# Editing a nanobody against a CYTH domain protein

The target is a CYTH domain-containing protein from Actinomycetaceae.

Target sequence: MGVEVERKFLVSGAGWRDLVARSAPIRQGYLLAEPQKVVRVRQFGQRAFLTIKGKQTGLARPEFEYVIPPTDAPGLLRMCSGVVEKVRYDLSVPAALWTVDVFEGANAGLVVLEIEDEPGQDRVSALTRADLPAWVGEEVSEDFAYTNAALSKKPFSTWERA

Starting nanobody, numbered sequentially along the chain: QVQLQESGGGLVQPGGSLTLSCAASGYTDPIYLSGWFRQAPGKENEGVAAIATNNGVATYADSVKGRFTISRDNAKDTVYLRMNSLKPEDTAIYYCASRAIRRYSSRYIHYWGQGTQVTVSS

This is the structural model for those sequences.
């Protein structure tokens, strides 16, 4: 069983717009967001999901995801202490899964690229700056503050800036 | 059952041209991206080209830019790769691929064809 490898970068330019294949809005919140248990509600386009994540052991984390009626999602999201809003853009890139998330609402101003290998591939870990377009900025893969769970609690608009 | 079937491979001289096609059937999730990968002997799988289903945005690996053209016939669920100015280093098994977002999860799904051999040699 392979471990999903994902790298996350701030976006520092607009060149990705010419690569967009599709997009969909996301609204998500957490009914529970603790190190050992996560219960997440997500609207993604016209679909909605309930996701339960267990304790991370090494590189693995148990995850269960269920389709829920889209009409239930607004009510469930109102039960969450914070909601992350963004538009996800899927890019037309052949080698790996590239997505750009443009955050909205309390996280407005944040734009994040995520790069993930296709199943059974291991190319993303080897990427270097020379492999990346000029619009790709600082890597934030290991910065917890940029996780959706963290942003739902301490949104980008509240961050102290230098 | 989703099936992707490549055709059009073969033996060709350096500088020659070939057009690969990939006929798809059985999609149950909306496809947003189609593309081609290749694997040369002893090498890792390499993404070659991709094309967006709805708006036709196409991208290419640097090694093939200007020589290869990807296109899609949406009515037939068929993807093409026109390869010009072929070089010996283009010798590989070429795989058709497509990508969807699953209807019943938030996860992405990737479909692969069986591959077609392209050999460029004098």
């Amino acid at each position: 069983m392979g471990v999903e490898v994902e790298r996350k970068f701030l976006v520092s330019g607009a060149g990705w717009r010419d690569l967009v294949a599709r997009s969909a809005p996301i609204r998500q919140g957490y009914l529970l967001a603790e190190p050992q248990k996560v219960v997440r509600v997500r609207q993604f386009g016209q679909r909605a999901f309930l996701t339960i994540k267990g304790k991370q052991t090494g590189l693995a984390r148990p995850e269960f995801e269920y389709v829920i009626p889209p009409t239930d999602a607004p009510g469930l999201l109102r039960m969450c202490s914070g909601v992350v809003e963004k538009v996800r853009y899927d890019l037309s890139v052949p080698a790996a899964l590239w997505t750009v998330d443009v955050f909205e609402g309390a996280n407005a101003g944040l734009v994040v690229l995520e790069i993930e290998d296709e199943p059974g591939q291991d190319r993303v870990s080897a990427l270097t700056r020379a492999d990346l377009p000029a619009w790709v900025g600082e890597e934030v893969s290991e910065d917890f503050a940029y996780t959706n769970a963290a942003l739902s609690k301490k949104p980008f608009s509240t961050w102290e800036r230098a | 059952q989703v099936q992707l079937q490549e055709s059009g491979g073969g033996l060709v001289q350096p500088g020659g041209s070939l057009t690969l096609s990939c006929a798809a059937s059985g999609y149950t999730d909306p496809i947003y991206l189609s593309g081609w990968f290749r694997q040369a002997p002893g090498k890792e799988n390499e993404g070659v080209a991709a094309i967006a289903t709805n708006n036709g945005v196409a991208t290419y690996a640097d090694s093939v830019k200007g020589r290869f053209t990807i296109s899609r016939d949406n009515a037939k669920d068929t993807v093409y790769l026109r390869m010009n100015s072929l070089k010996p280093e283009d010798t590989a098994i070429y795989y058709c691929a497509s990508r969807a977002i699953r209807r019943y999860s938030s996860r992405y799904i990737h479909y692969w064809g069986q591959g077609t051999q392209v050999t460029v040699s004098s």

Every structure and binding outcome here is computed, and none has been measured.

## CDR3 and the target's strands

Trial 1 changes S to K at position 106 of the starting design, our first reference. This CDR3 serine packs against the target's F44 and F49 and hydrogen bonds with its E65. Is binding stronger or weaker?

Prediction: Much weaker. The variant has no reliable pose. Lysine could in principle pair with E65, but it probably cannot fit the space serine occupies.

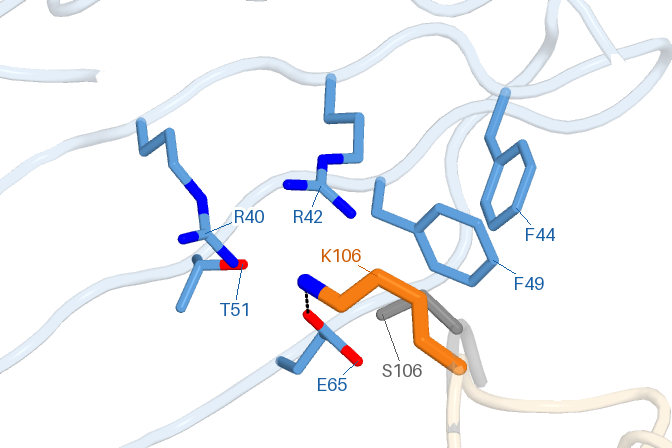
S to K at position 106 near the target's F44, F49 and E65, with the old side chain gray, the new one orange and target residues blue. Throughout, dashed lines are the polar contacts of just the one model drawn; the discussion ignores those that don't recur across predictions.

Trial 2 changes Y to W at position 104, where the binder's tyrosine rests on the target's V67. Does binding survive intact?

Prediction: No, it weakens sharply. No convincing complex emerges. Tryptophan is hydrophobic enough for a valine partner, so its broad, rigid rings are the likelier problem.

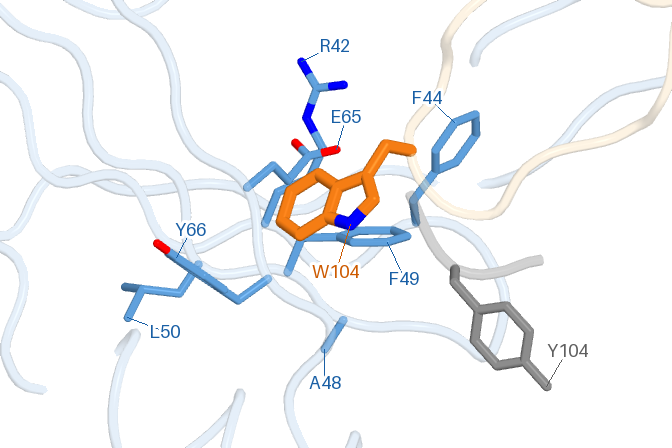
Y to W at position 104, overlaid on the reference pose near the target's F44, F49 and E65.

Trial 3 changes R to E at position 99. This CDR3 arginine lies against the target's L97 and forms a salt bridge with its E118. With only this difference, would binding stay the same?

Prediction: No, it would fall steeply. The binder's placement becomes uncertain, plausibly because an attractive charge pair turns into two repelling acids.

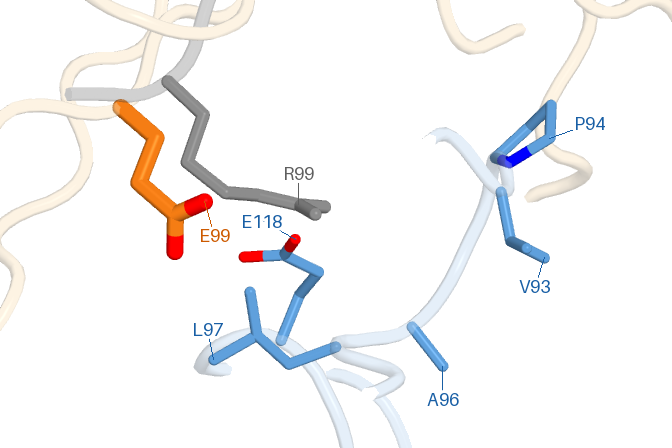
R to E at position 99, with the target's L97 and E118.

## Around the target's D90 and the loop that follows

Trial 4 changes Y to T at position 32 in CDR1. The tyrosine packs against the target's R22 and D90. Which word fits the variant's binding: stronger or weaker?

Prediction: Weaker, by a wide margin. The pose is no longer dependable. Threonine keeps a hydroxyl but probably lacks the reach and flat surface to cover those residues.

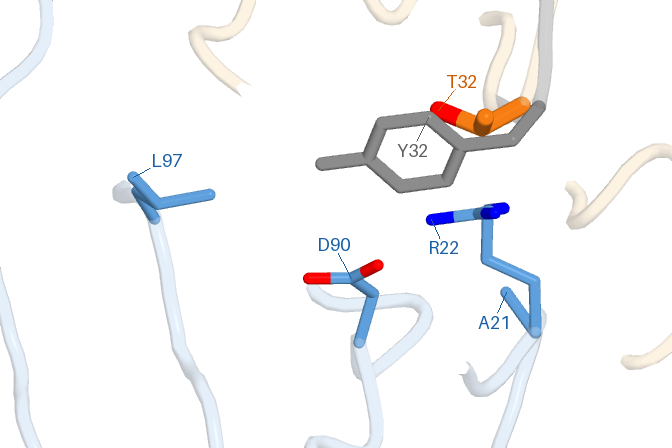
Y to T at position 32, overlaid on the reference pose near the target's R22 and D90.

Trial 5 changes Y to L at position 108. This CDR3 tyrosine hydrogen bonds to the target's D90 and packs against both D90 and L97. Does binding come through unharmed?

Prediction: No, it is far weaker. The binder finds no clear placement. Leucine might suit L97, but it offers the charged D90 no hydrogen bond, which may be the costly loss.

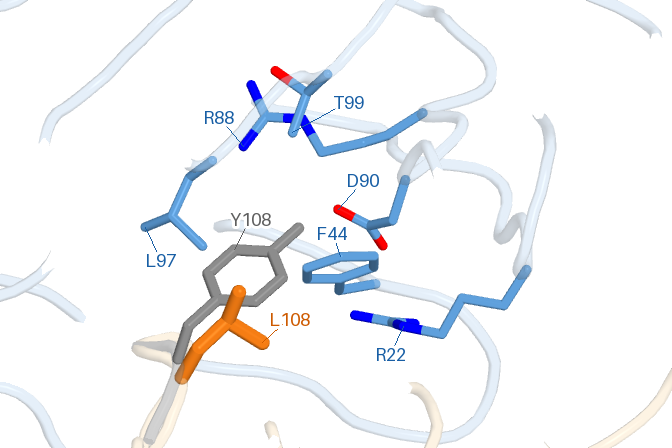
Y to L at position 108, with the target's R22, D90 and L97.

Trial 6 changes L to R at position 33 in CDR1, where leucine touches S92 in a target loop. If nothing else differed, would binding be unchanged?

Prediction: No, it would drop a long way. No trustworthy pose remains. The target's loop continues through the nonpolar V93, P94 and A95, likely a poor place to bury a charge.

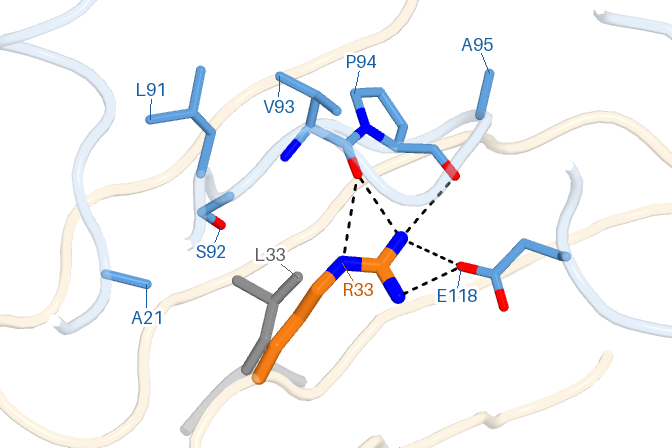
L to R at position 33, beside the target's S92, V93 and P94.

Trial 7 changes L to W at position 33, replacing the same leucine that touches the target's S92. Stronger binding, or weaker?

Prediction: Stronger. The binder's W33 hydrogen bonds to the backbone of the target's V93, so a neutral ring with an NH donor seems to suit this loop.

Other contacts shift too. The binder's A50 now packs on the target's V93, while its A52 and R99 gain hydrogen bonds involving the backbone at the target's S92 and A95, respectively. Its T59 stops packing on the target's S92, and its R103 loses a backbone hydrogen bond with the target's R47. The W33 design becomes the reference.

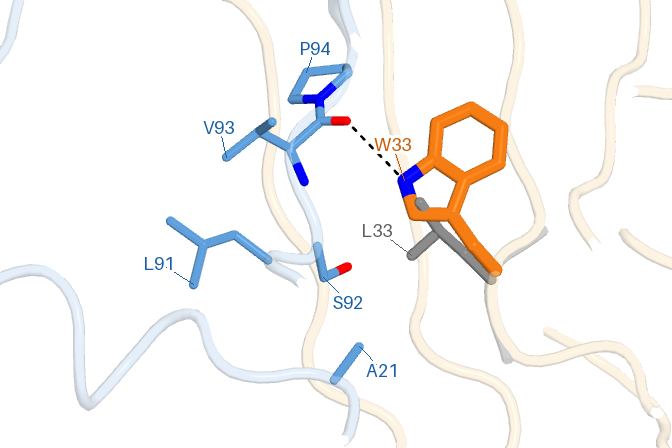
L to W at position 33, beside the target's S92, V93 and P94.

Trial 8 changes N to S at position 54, a CDR2 residue with no consistent target contact. Does binding hold up?

Prediction: No, it weakens greatly. The serine only grazes the target's A21, and the contacts do not explain the loss. Asparagine may help shape CDR2.

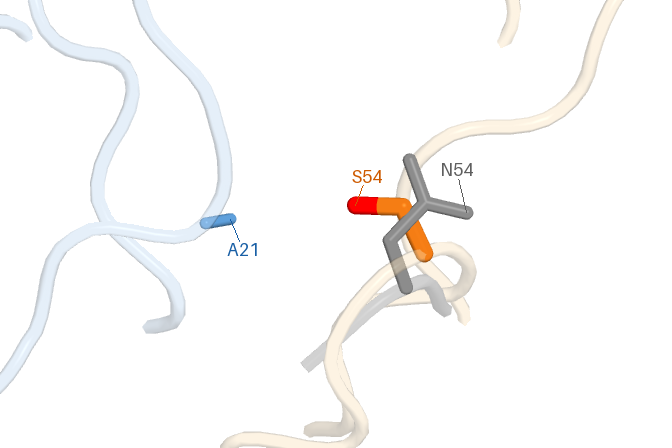
N to S at position 54, with the target's A21.

Trial 9 changes Y to N at position 108, where the binder's tyrosine still bonds to the target's D90 and packs against D90 and L97. Would this edit alone leave binding the same?

Prediction: No, it would decrease. Asparagine just brushes the target's R22 and D90. The binder's T59 regains its packing on the target's S92, but its H110 stops packing on the target's E118. Though polar, asparagine is probably too short to do tyrosine's job.

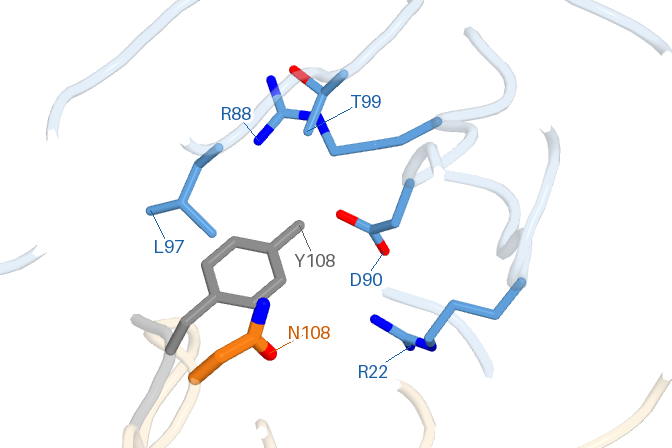
Y to N at position 108, with the target's R22, D90 and L97.

## Along CDR3

Trial 10 changes Y to D at position 104. In the current reference, this tyrosine only lightly touches the target's F49, E65 and V67. Is the variant a stronger or weaker binder?

Prediction: Far weaker. It has no credible pose. Aspartate brings a negative charge near the target's E65 and two hydrophobic residues, a likely mismatch even where contact is light.

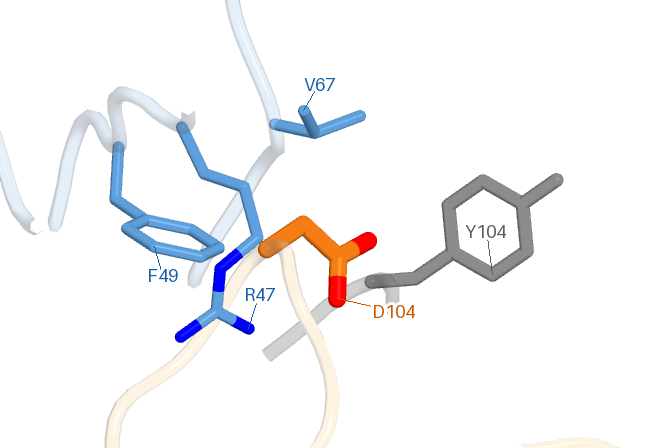
Y to D at position 104, overlaid on the reference pose near the target's R47, F49 and V67.

Trial 11 changes H to F at position 110. In the reference, this histidine hydrogen bonds to the target's E118 and packs against E118 and P119. Does binding survive the edit?

Prediction: Yes, and it improves. Phenylalanine gives up the hydrogen bond but keeps both packing contacts. A more hydrophobic ring probably sits better against proline and the carbon stretch of glutamate. The design with W33 and F110 becomes the reference.

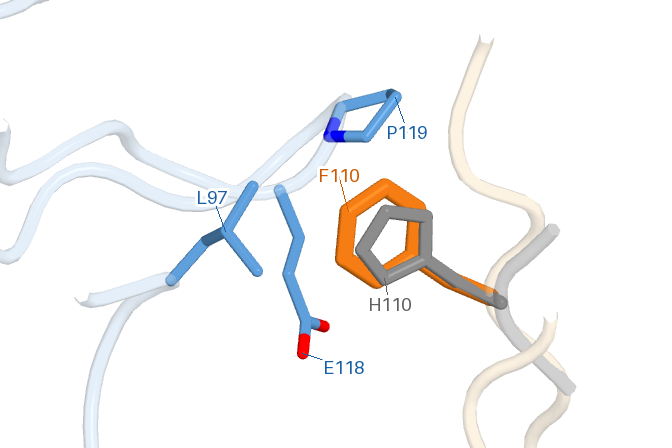
H to F at position 110, with the target's L97, E118 and P119.

Trial 12 changes S to W at position 105, where the binder makes a backbone hydrogen bond with the target's R47. Were this the only difference, would binding remain the same?

Prediction: No, it would decrease heavily. The complex has no settled arrangement. A backbone bond need not depend on the side chain, so tryptophan's bulk may crowd the site or distort CDR3.

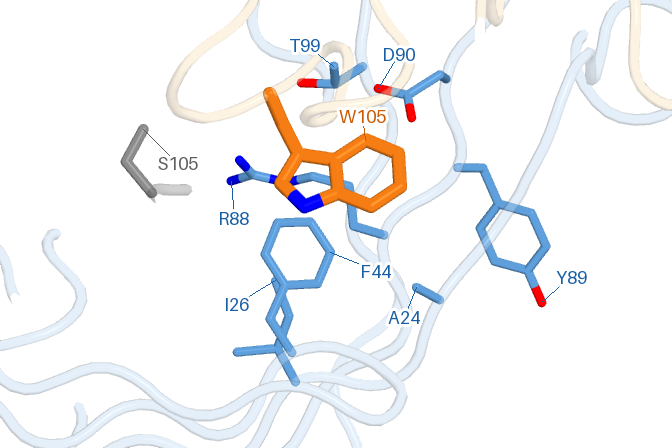
S to W at position 105, overlaid on the reference pose near the target's F44, R88 and D90.

## The target's P94 loop and neighboring strands

Trial 13 changes A to I at position 50. This CDR2 alanine packs against the target's V93 and P94. Does binding get stronger or weaker?

Prediction: Much weaker. No reliable pose is found. Isoleucine matches the nonpolar chemistry, but there may be room for little more than a methyl group.

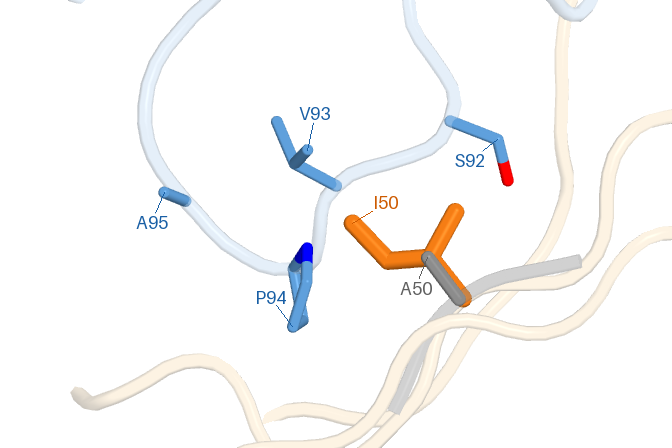
A to I at position 50, overlaid on the reference pose near the target's V93 and P94.

Trial 14 changes Y to F at position 108, whose tyrosine bonds to the target's D90 and lies against D90 and L97. Does binding stay intact?

Prediction: No, it weakens severely. The pose becomes uncertain although only a hydroxyl is removed, which points to the bond with D90. Together with leucine and asparagine, this suggests the position needs a donor held at tyrosine's reach.

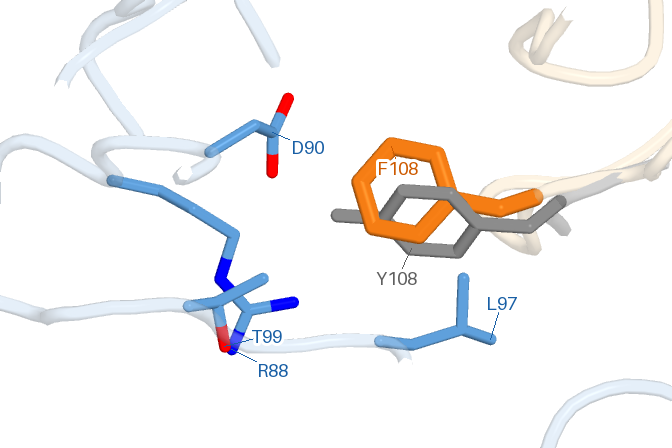
Y to F at position 108, with the target's D90 and L97.

Trial 15 changes Y to I at position 32, where the binder's tyrosine covers the target's R22 and D90. Would binding be the same with just this edit?

Prediction: No, it would be far weaker. The binder has no convincing placement. Like threonine, isoleucine is short and branched, and probably cannot replace a flat ring against these charged residues.

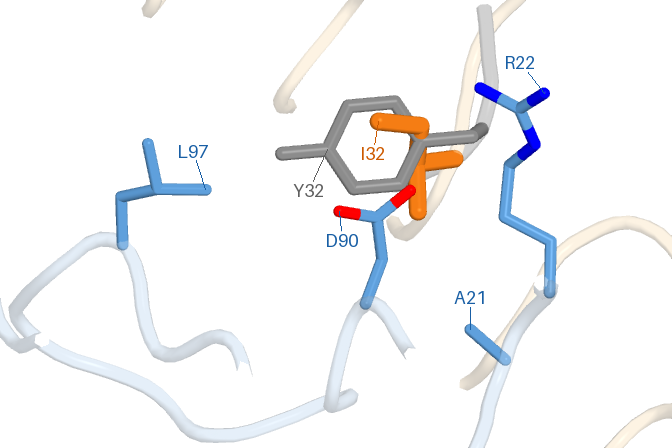
Y to I at position 32, with the target's R22 and D90.

Trial 16 changes Y to M at position 104, where the reference's tyrosine packs on the target's V67. Stronger or weaker?

Prediction: Neither; about equal. Methionine also packs on V67. Given the tryptophan and aspartate results, the site seems to accept an uncharged side chain of moderate bulk, aromatic or not. The reference keeps its tyrosine.

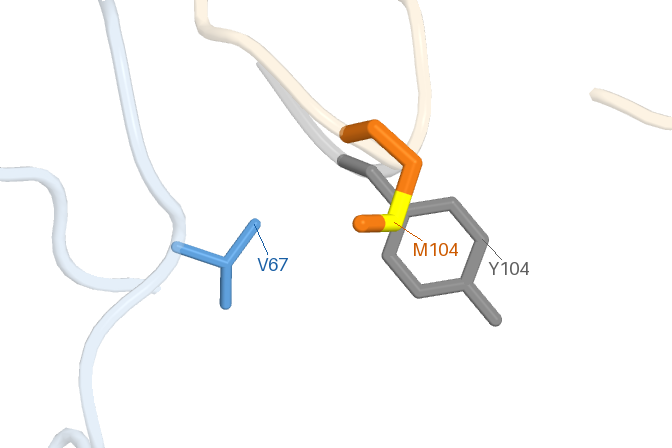
Y to M at position 104, with the target's V67.

## The whole interface

The best design carries L to W at position 33 and H to F at position 110. Its modelled interface is confident, and it is predicted to bind far better than the start.

Final sequence: QVQLQESGGGLVQPGGSLTLSCAASGYTDPIYWSGWFRQAPGKENEGVAAIATNNGVATYADSVKGRFTISRDNAKDTVYLRMNSLKPEDTAIYYCASRAIRRYSSRYIFYWGQGTQVTVSS

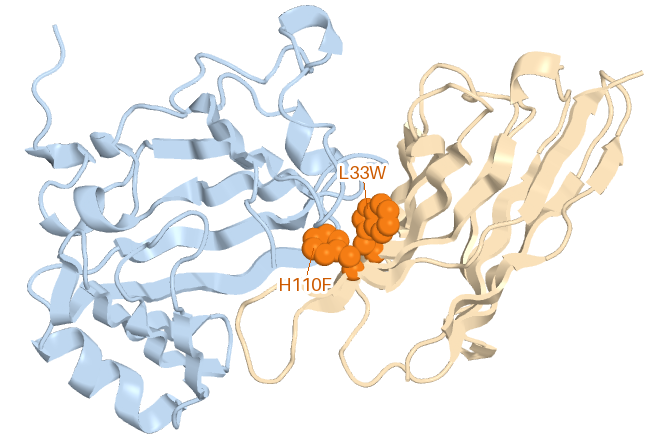
The final complex, with the target pale blue, the binder pale orange and the side chains that differ from the start as orange spheres.

## What this target wants

Along the target's loop from S92 to A95, the predictions favor tryptophan at binder position 33, packing and donating a backbone hydrogen bond, with a small alanine at 50. Near the target's E118 and P119, they favor a salt-bridging arginine at binder position 99 and a hydrophobic ring at 110.

Around the target's R22, D90 and L97, they favor the binder's tyrosines at 32 and 108, the latter with its hydroxyl. Near the target's F44, R47, F49 and E65, they favor small serines at binder positions 105 and 106. Position 104 can meet the target's V67 with tyrosine or methionine, and asparagine is preferred to serine at 54 for reasons that remain unclear.

In the binder, the predictions argue against extra bulk at 50, 105 and 106, tryptophan at 104, acids at 99 and 104, a positive charge at 33, and smaller stand-ins for the tyrosines at 32 and 108.